# Shaping a nanobody against YdaQ

The target is the uncharacterized Escherichia coli protein YdaQ: MAQVIFNEEWMVEYGLMLRTGLGARQIEAYRQNCWVEGFHFKRVSPLGKPDSKRGIIWYNYPKINQFIKDS

The starting nanobody, numbered sequentially along its chain: QWQLVESGGGLVQAGGSLRLSCTASGFTGNLDIMGWYRQTAGNEREWVAFITLDGKAHYADSVKGRFTISRDNAKNTVYLQMNSLKPEDTAVYYCATKLRDYPAPNDNGYYWGQGTPVTVSS

Predicted starting complex, target first:
Amino acid sequence: MAQVIFNEEWMVEYGLMLRTGLGARQIEAYRQNCWVEGFHFKRVSPLGKPDSKRGIIWYNYPKINQFIKDS
Amino acid sequence: QWQLVESGGGLVQAGGSLRLSCTASGFTGNLDIMGWYRQTAGNEREWVAFITLDGKAHYADSVKGRFTISRDNAKNTVYLQMNSLKPEDTAVYYCATKLRDYPAPNDNGYYWGQGTPVTVSS
Repeated sequence: MAQVIFNEEWMVEYGLMLRTGLGARQIEAYRQNCWVEGFHFKRVSPLGKPDSKRGIIWYNYPKINQFIKDS
Repeated sequence: QWQLVESGGGLVQAGGSLRLSCTASGFTGNLDIMGWYRQTAGNEREWVAFITLDGKAHYADSVKGRFTISRDNAKNTVYLQMNSLKPEDTAVYYCATKLRDYPAPNDNGYYWGQGTPVTVSS
């Protein structure tokens, strides 16, 4: 069986705070200034459909870690 | 009164090619990341590609090997060369950009274009 390995580990804001030590304001600043929606983070609706104000933002930790390494 | 103006969309047969352009003007700050998103009716916008100021390109898995993003910093223009188009690529394509010091006041920090429709017929 061919195995496709994705280097992805998705977490919500609280998990990202625990993993990185970043505060909520810092995460918002990075999301607005530096990180790319669809690459570093995405909004996921519990119903799979579009009330973007009600979805939860999930962060791709390996991509965020690579961003920090490259900064 | 900034603008992002996309062009190059249209109707094309499967297997064909299109080149999208997006030119930014009227921004008071320096552009940083430029990229492309696409959206079909009833679905959320899907990230396609982005390119950094220094030219590093990143692609969604669904378009790797078929699409190439590039930019001309002197013209504040980003391009998306779309080859080997499939009916699944049919969407409205949106240009997006971030300013270095003045992100848009929304969840993703992007300023958005109006969109250019692309239709790929089978």

Every structure and outcome here is a computed prediction, and none has been confirmed by experiment.

## CDR2 and CDR3 along the target's surface

What happens if the binder takes His58→Ile in CDR2 together with Lys98→Phe and Pro103→Thr in CDR3? Computed binding goes down, and the starting design remains the parent. In that design, His58 rests on target Phe39, Pro103 lies against target Gln32 and Asn33, and Lys98 hydrogen-bonds to the target backbone at Arg31, Gln32 and Trp35. The mutant cannot be placed reliably. A phenyl ring cannot donate lysine's hydrogen bonds, which may matter, but the three mutations are not separated.

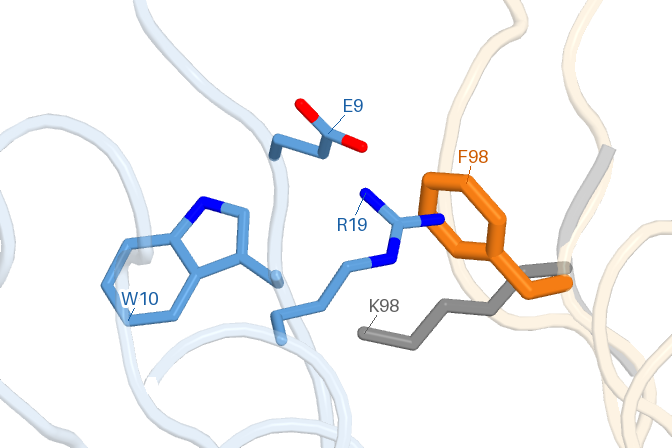
Lys98→Phe, with the old binder laid onto the new pose, the old side chain gray, the new one orange, and target Glu9, Trp10 and Arg19 blue. In every panel, a dashed line is a polar contact in that particular model; the description keeps to bonds found in a majority of the models.

What about Asp107→Phe alone, in CDR3? Predicted binding is improved, and this becomes the parent. Aspartate forms salt bridges with target Arg31 and Arg43. Phenylalanine gives those up, keeps the backbone hydrogen bond to Arg31, and settles against target Glu37, Phe41, Arg43 and Ile57, while binder Tyr110 eases off target Val36. Even charged residues have greasy stems, and covering this patch seems worth more than pairing its charges.

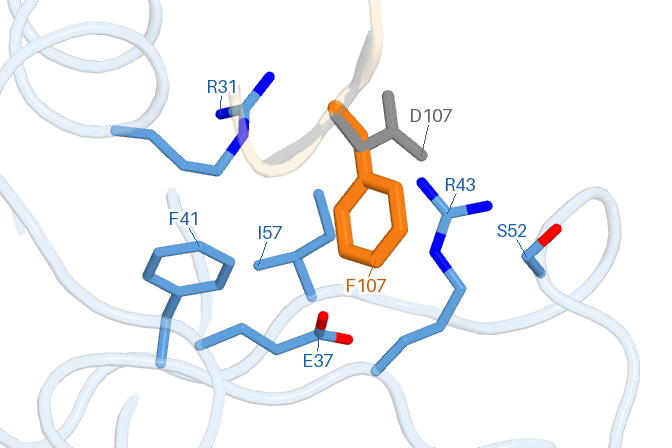
Asp107→Phe among target Arg31, Glu37, Phe41, Arg43 and Ile57.

How does the new parent respond to His58→Asn with the CDR3 mutations Asp101→Gly and Tyr110→Phe? Computed binding goes up, and all three are carried forward. Position 58 still meets target Phe39, and 101 still only grazes target Asn33. The visible difference is at 110, where tyrosine skims target Val36 and Glu37 but phenylalanine sits against Val36. A ring without a hydroxyl may suit that valine better, though the gain belongs to the set.

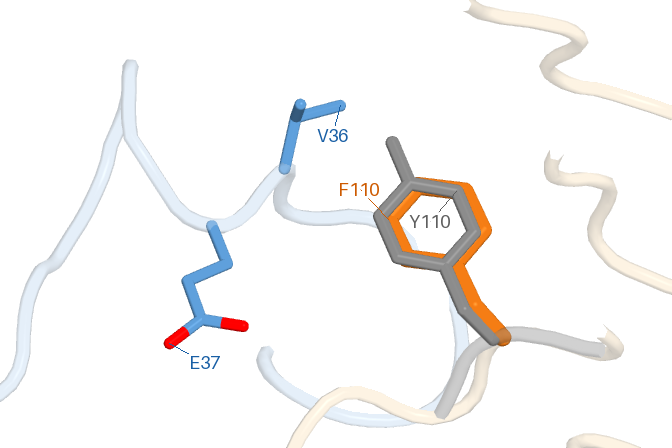
Tyr110→Phe beside target Val36 and Glu37.

## Around target Val36, Glu37 and Phe41

Where does Asp32→Asn in CDR1, combined with Phe107→Gly and Asn108→Ser in CDR3, take us? Predicted binding is essentially unchanged, so the parent stays. Glycine loses the ring's packing, and serine loses asparagine's hydrogen bond to target Glu37. Meanwhile, binder Asn32 and Glu44 gain hydrogen bonds to the target backbone at Asn33 and Ser52, respectively, and binder Trp47 and Phe50 add packing. These gains plausibly offset the losses.

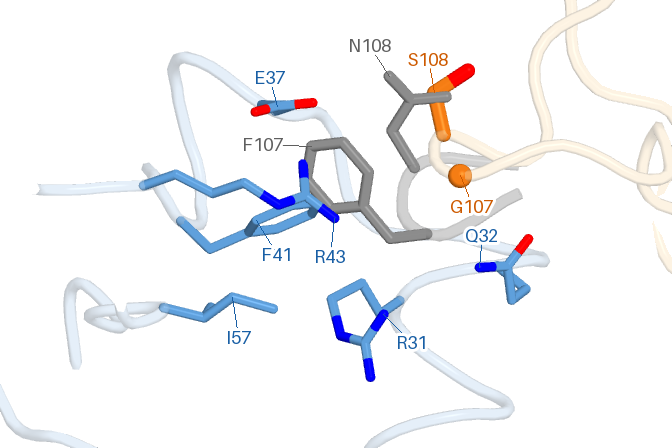
Phe107→Gly and Asn108→Ser with target Arg31, Gln32, Glu37, Phe41, Arg43 and Ile57.

And if Asn108→Ser comes instead with Phe50→His in CDR2 and Tyr102→Gln in CDR3? Computed binding goes up slightly, making this the parent. His50 covers target Val36 and Phe39 as phenylalanine does, and 102 stays at the fringe of target Asn33. Ser108 leans on target Glu37 without asparagine's hydrogen bond or its contact with target Phe41, while the backbone of Phe107 gains a bond to target Gln32. A smaller neighbour may let Phe107 settle, but this round cannot assign the credit.

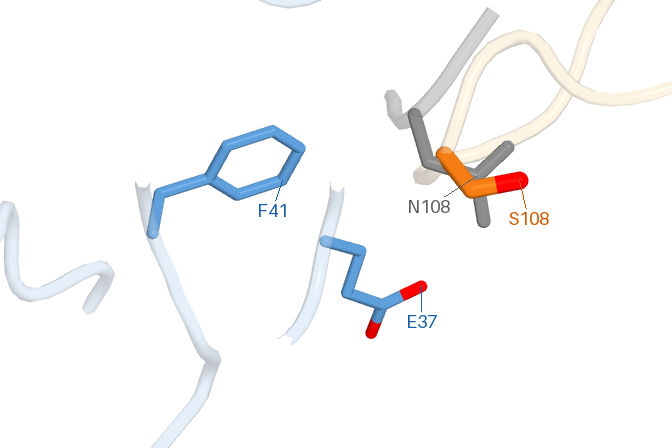
Asn108→Ser next to target Glu37 and Phe41.

What would you expect from Ile33→Met in CDR1, with Asn58→Met and Gln102→Tyr? Predicted binding is greatly reduced, and the set is dropped. In the parent, Ile33 touches target Val36, Asn58 touches target Phe39, and Gln102 brushes target Asn33. The mutant has no dependable pose, so its contacts offer no explanation. Earlier parents carry Tyr102, which puts more suspicion on the long, flexible methionines.

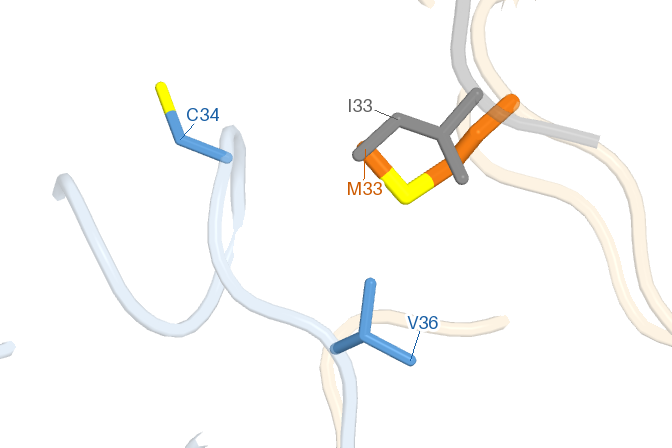
Ile33→Met near target Cys34 and Val36.

How do three adjacent CDR3 mutations, Phe107→Trp, Ser108→Glu and Gly109→Tyr, fare? Computed binding goes down sharply, and none is kept. Trp107 leaves phenylalanine's patch for target Lys53, and Glu108 loses serine's contact with target Glu37. Tyr109, replacing a glycine that hardly meets the target, now lies across target Arg31, Gln32, Glu37 and Phe41, while binder Pro103 and Tyr37 lose packing. The added bulk, perhaps with repulsion between the glutamates, seems to rearrange the loop.

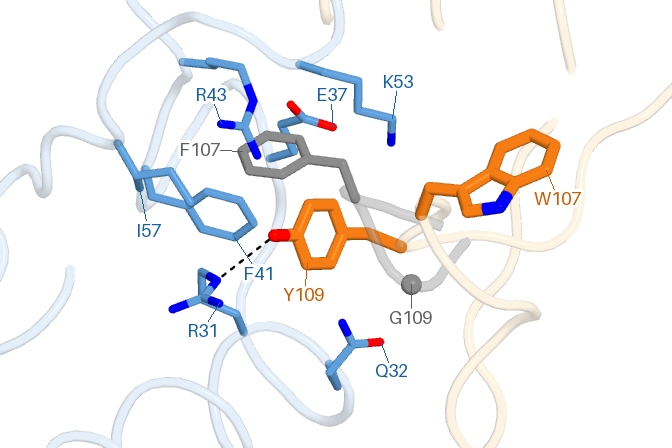
Phe107→Trp and Gly109→Tyr with target Arg31, Gln32, Glu37, Phe41 and Lys53.

What does Ser108→Gln do by itself? Predicted binding is reduced, so serine stays. Glutamine keeps the contact with target Glu37 and even adds a hydrogen bond to it. However, binder Phe107 loses its own contact with Glu37 and its backbone bond to target Gln32. The longer side chain appears to make its new bond at its neighbour's expense.

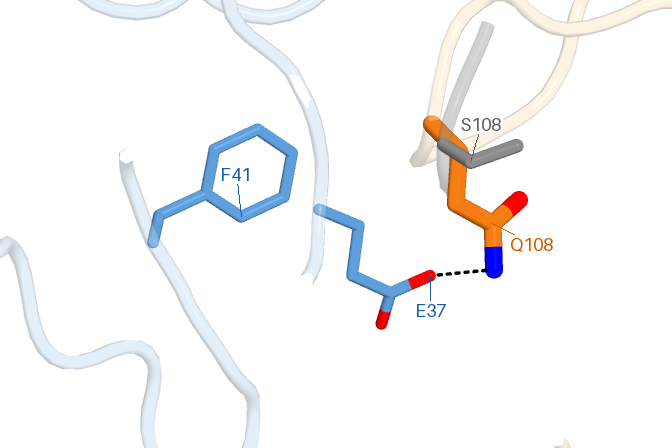
Ser108→Gln beside target Glu37 and Phe41.

Which way do Asn58→Tyr, Gln102→Tyr and Phe107→Asp move things? Computed binding goes down, and the parent stands. Positions 58 and 102 keep their partners. Asp107 forms a salt bridge with target Arg43 and touches Ile57, but no longer covers Glu37 or Phe41. The salt bridge from binder Lys56 to target Asp70 also disappears. This agrees with the earlier preference for phenylalanine over aspartate, although the tyrosines may contribute.

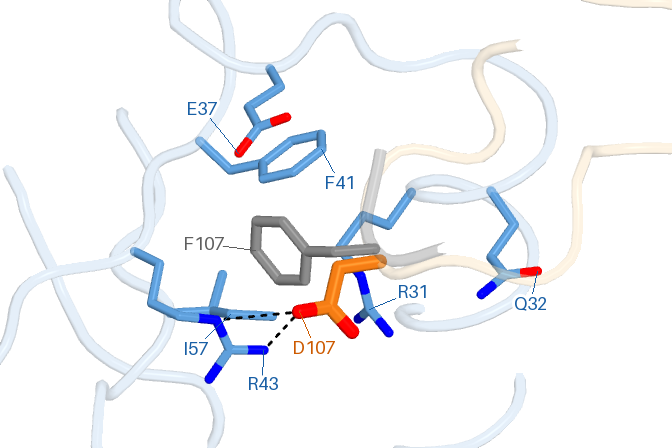
Phe107→Asp among target Arg31, Gln32, Glu37, Phe41, Arg43 and Ile57.

## The CDR2 side and its CDR3 partners

What follows from His50→Met and Lys56→Tyr in CDR2, plus Asn106→Leu in CDR3? Predicted binding is much reduced, and the mutations are discarded. They remove the ring lying on target Val36 and Phe39 and the charge paired with target Asp70, and alter a residue whose backbone bonds to target Gln32. Any of these could matter, since the modelled complex is too uncertain to show what replaces them.

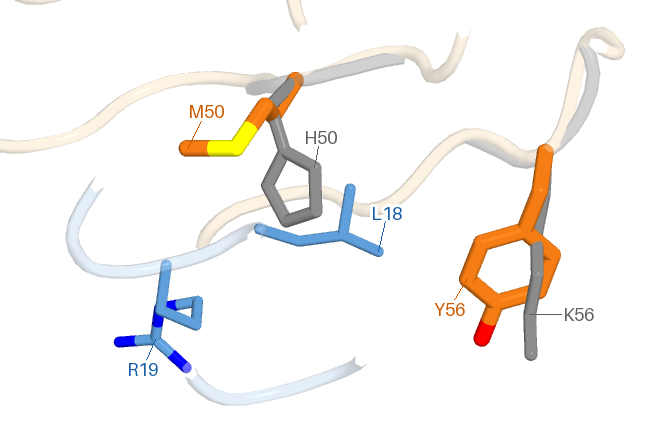
His50→Met and Lys56→Tyr near target Leu18 and Arg19, with the old binder laid onto the new pose.

And His50→Leu with Phe107→Val and Phe110→Val? Computed binding goes down steeply, leaving the parent in place. The parent's rings at 50 and 110 both meet target Val36, and the ring at 107 covers the patch around target Phe41. No trustworthy pose emerges for the mutant. All three replacements are hydrophobic, so greasiness alone is apparently insufficient, and ring size or flatness probably matters somewhere among them.

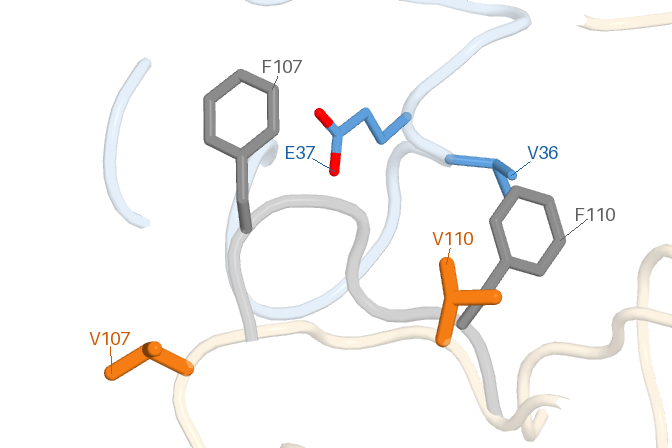
Phe107→Val and Phe110→Val with target Val36 and Glu37, the old binder overlaid on the new pose.

## Along target Gln32 and Asn33

What happens with Pro103→Asn alone? Predicted binding is reduced, and proline is retained. Asparagine keeps proline's contact with target Gln32 but loses Asn33. Binder Gly101 and Gln102 gain backbone bonds to Asn33, yet Phe107 loses its bond to Gln32, and binder Glu44 comes away from target Pro50. Proline restricts the backbone, so it may hold CDR3 in a shape that serves the wider interface.

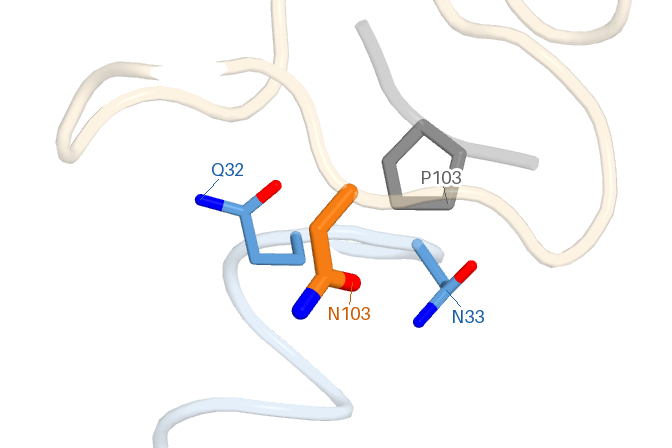
Pro103→Asn beside target Gln32 and Asn33.

How about Asn30→Ser in CDR1 with Gly101→Arg and Phe107→Gly? Computed binding goes down a long way, and the parent is kept. Position 30 has no lasting contact before or after, and Arg101 loses glycine's faint touch on target Asn33. Gly107 preserves the backbone bond to target Gln32 but none of the ring's packing. Binder Pro103 also lifts away, and Lys98 loses its bond to target Trp35. The missing ring is a likely contributor, though not isolated here.

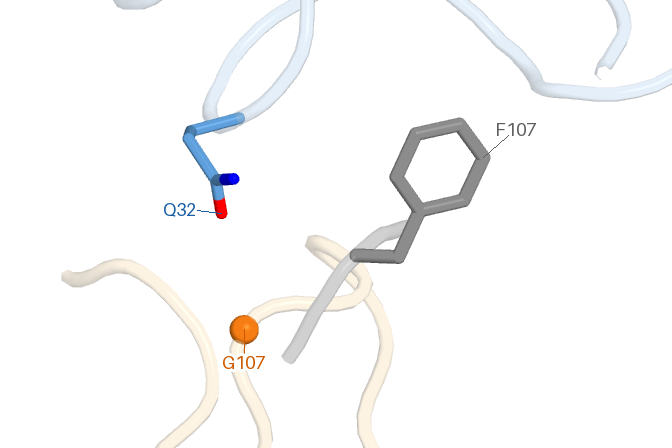
Phe107→Gly near target Gln32, with the old binder laid onto the new pose.

What if Phe107→Gly comes with His50→Phe and Ser108→Asn? Predicted binding is greatly reduced, and nothing is carried forward. Phe50 keeps histidine's partners, but Gly107 leaves its patch bare, Asn108 slips off target Glu37, and binder Pro103 and Asn106 let go of target Gln32. This mutant differs only at 107 from the parent made in round three, which trails the present one just slightly, so the lost ring probably explains most of the drop. Round four tolerates glycine, perhaps because its Asn32 and Ser108 compensate.

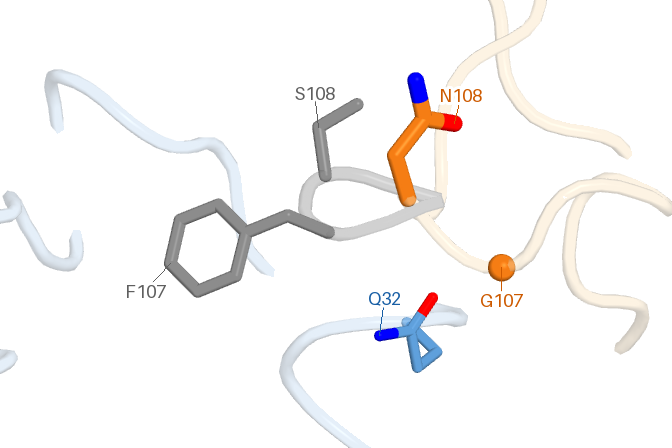
Phe107→Gly and Ser108→Asn near target Gln32, the old binder overlaid on the new pose.

## The whole interface

The best design comes from round five and carries Phe50→His, His58→Asn, Asp101→Gly, Tyr102→Gln, Asp107→Phe, Asn108→Ser and Tyr110→Phe. Its predicted binding is greatly improved over the start, with moderate confidence in the modelled interface.

Its sequence: QWQLVESGGGLVQAGGSLRLSCTASGFTGNLDIMGWYRQTAGNEREWVAHITLDGKANYADSVKGRFTISRDNAKNTVYLQMNSLKPEDTAVYYCATKLRGQPAPNFSGFYWGQGTPVTVSS

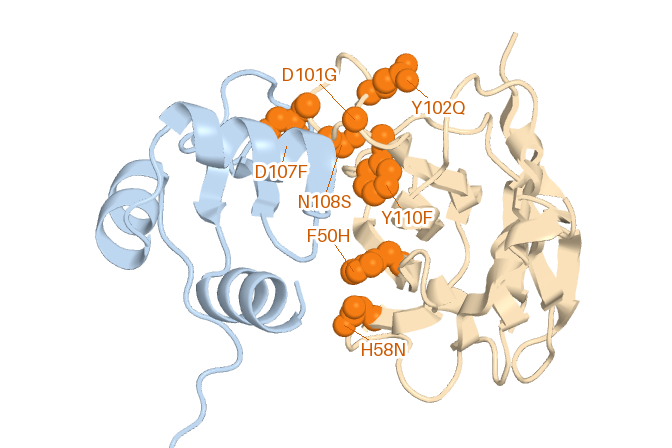
The whole final complex, with the target pale blue, the binder pale orange, and side chains that differ from the start as orange spheres.

So what does YdaQ want from a binder? The predictions most clearly favor phenylalanine at 107, against target Glu37, Phe41, Arg43 and Ile57, with a small serine beside it at 108 and proline at 103 against target Gln32 and Asn33. With less direct support, they favor Ile33 and rings at 50 and 110 around target Val36, Lys98 bonding to the target backbone, and Lys56 paired with target Asp70. The binder's framework residues Tyr37, Glu44 and Trp47 also make contact, but are never mutated.

The predictions disfavor aspartate or an uncompensated glycine at 107, added bulk across 107 to 109, and swapping the interface rings together for branched aliphatic side chains. Throughout, they tend to favor a well-seated CDR3 over new hydrogen bonds that disturb it.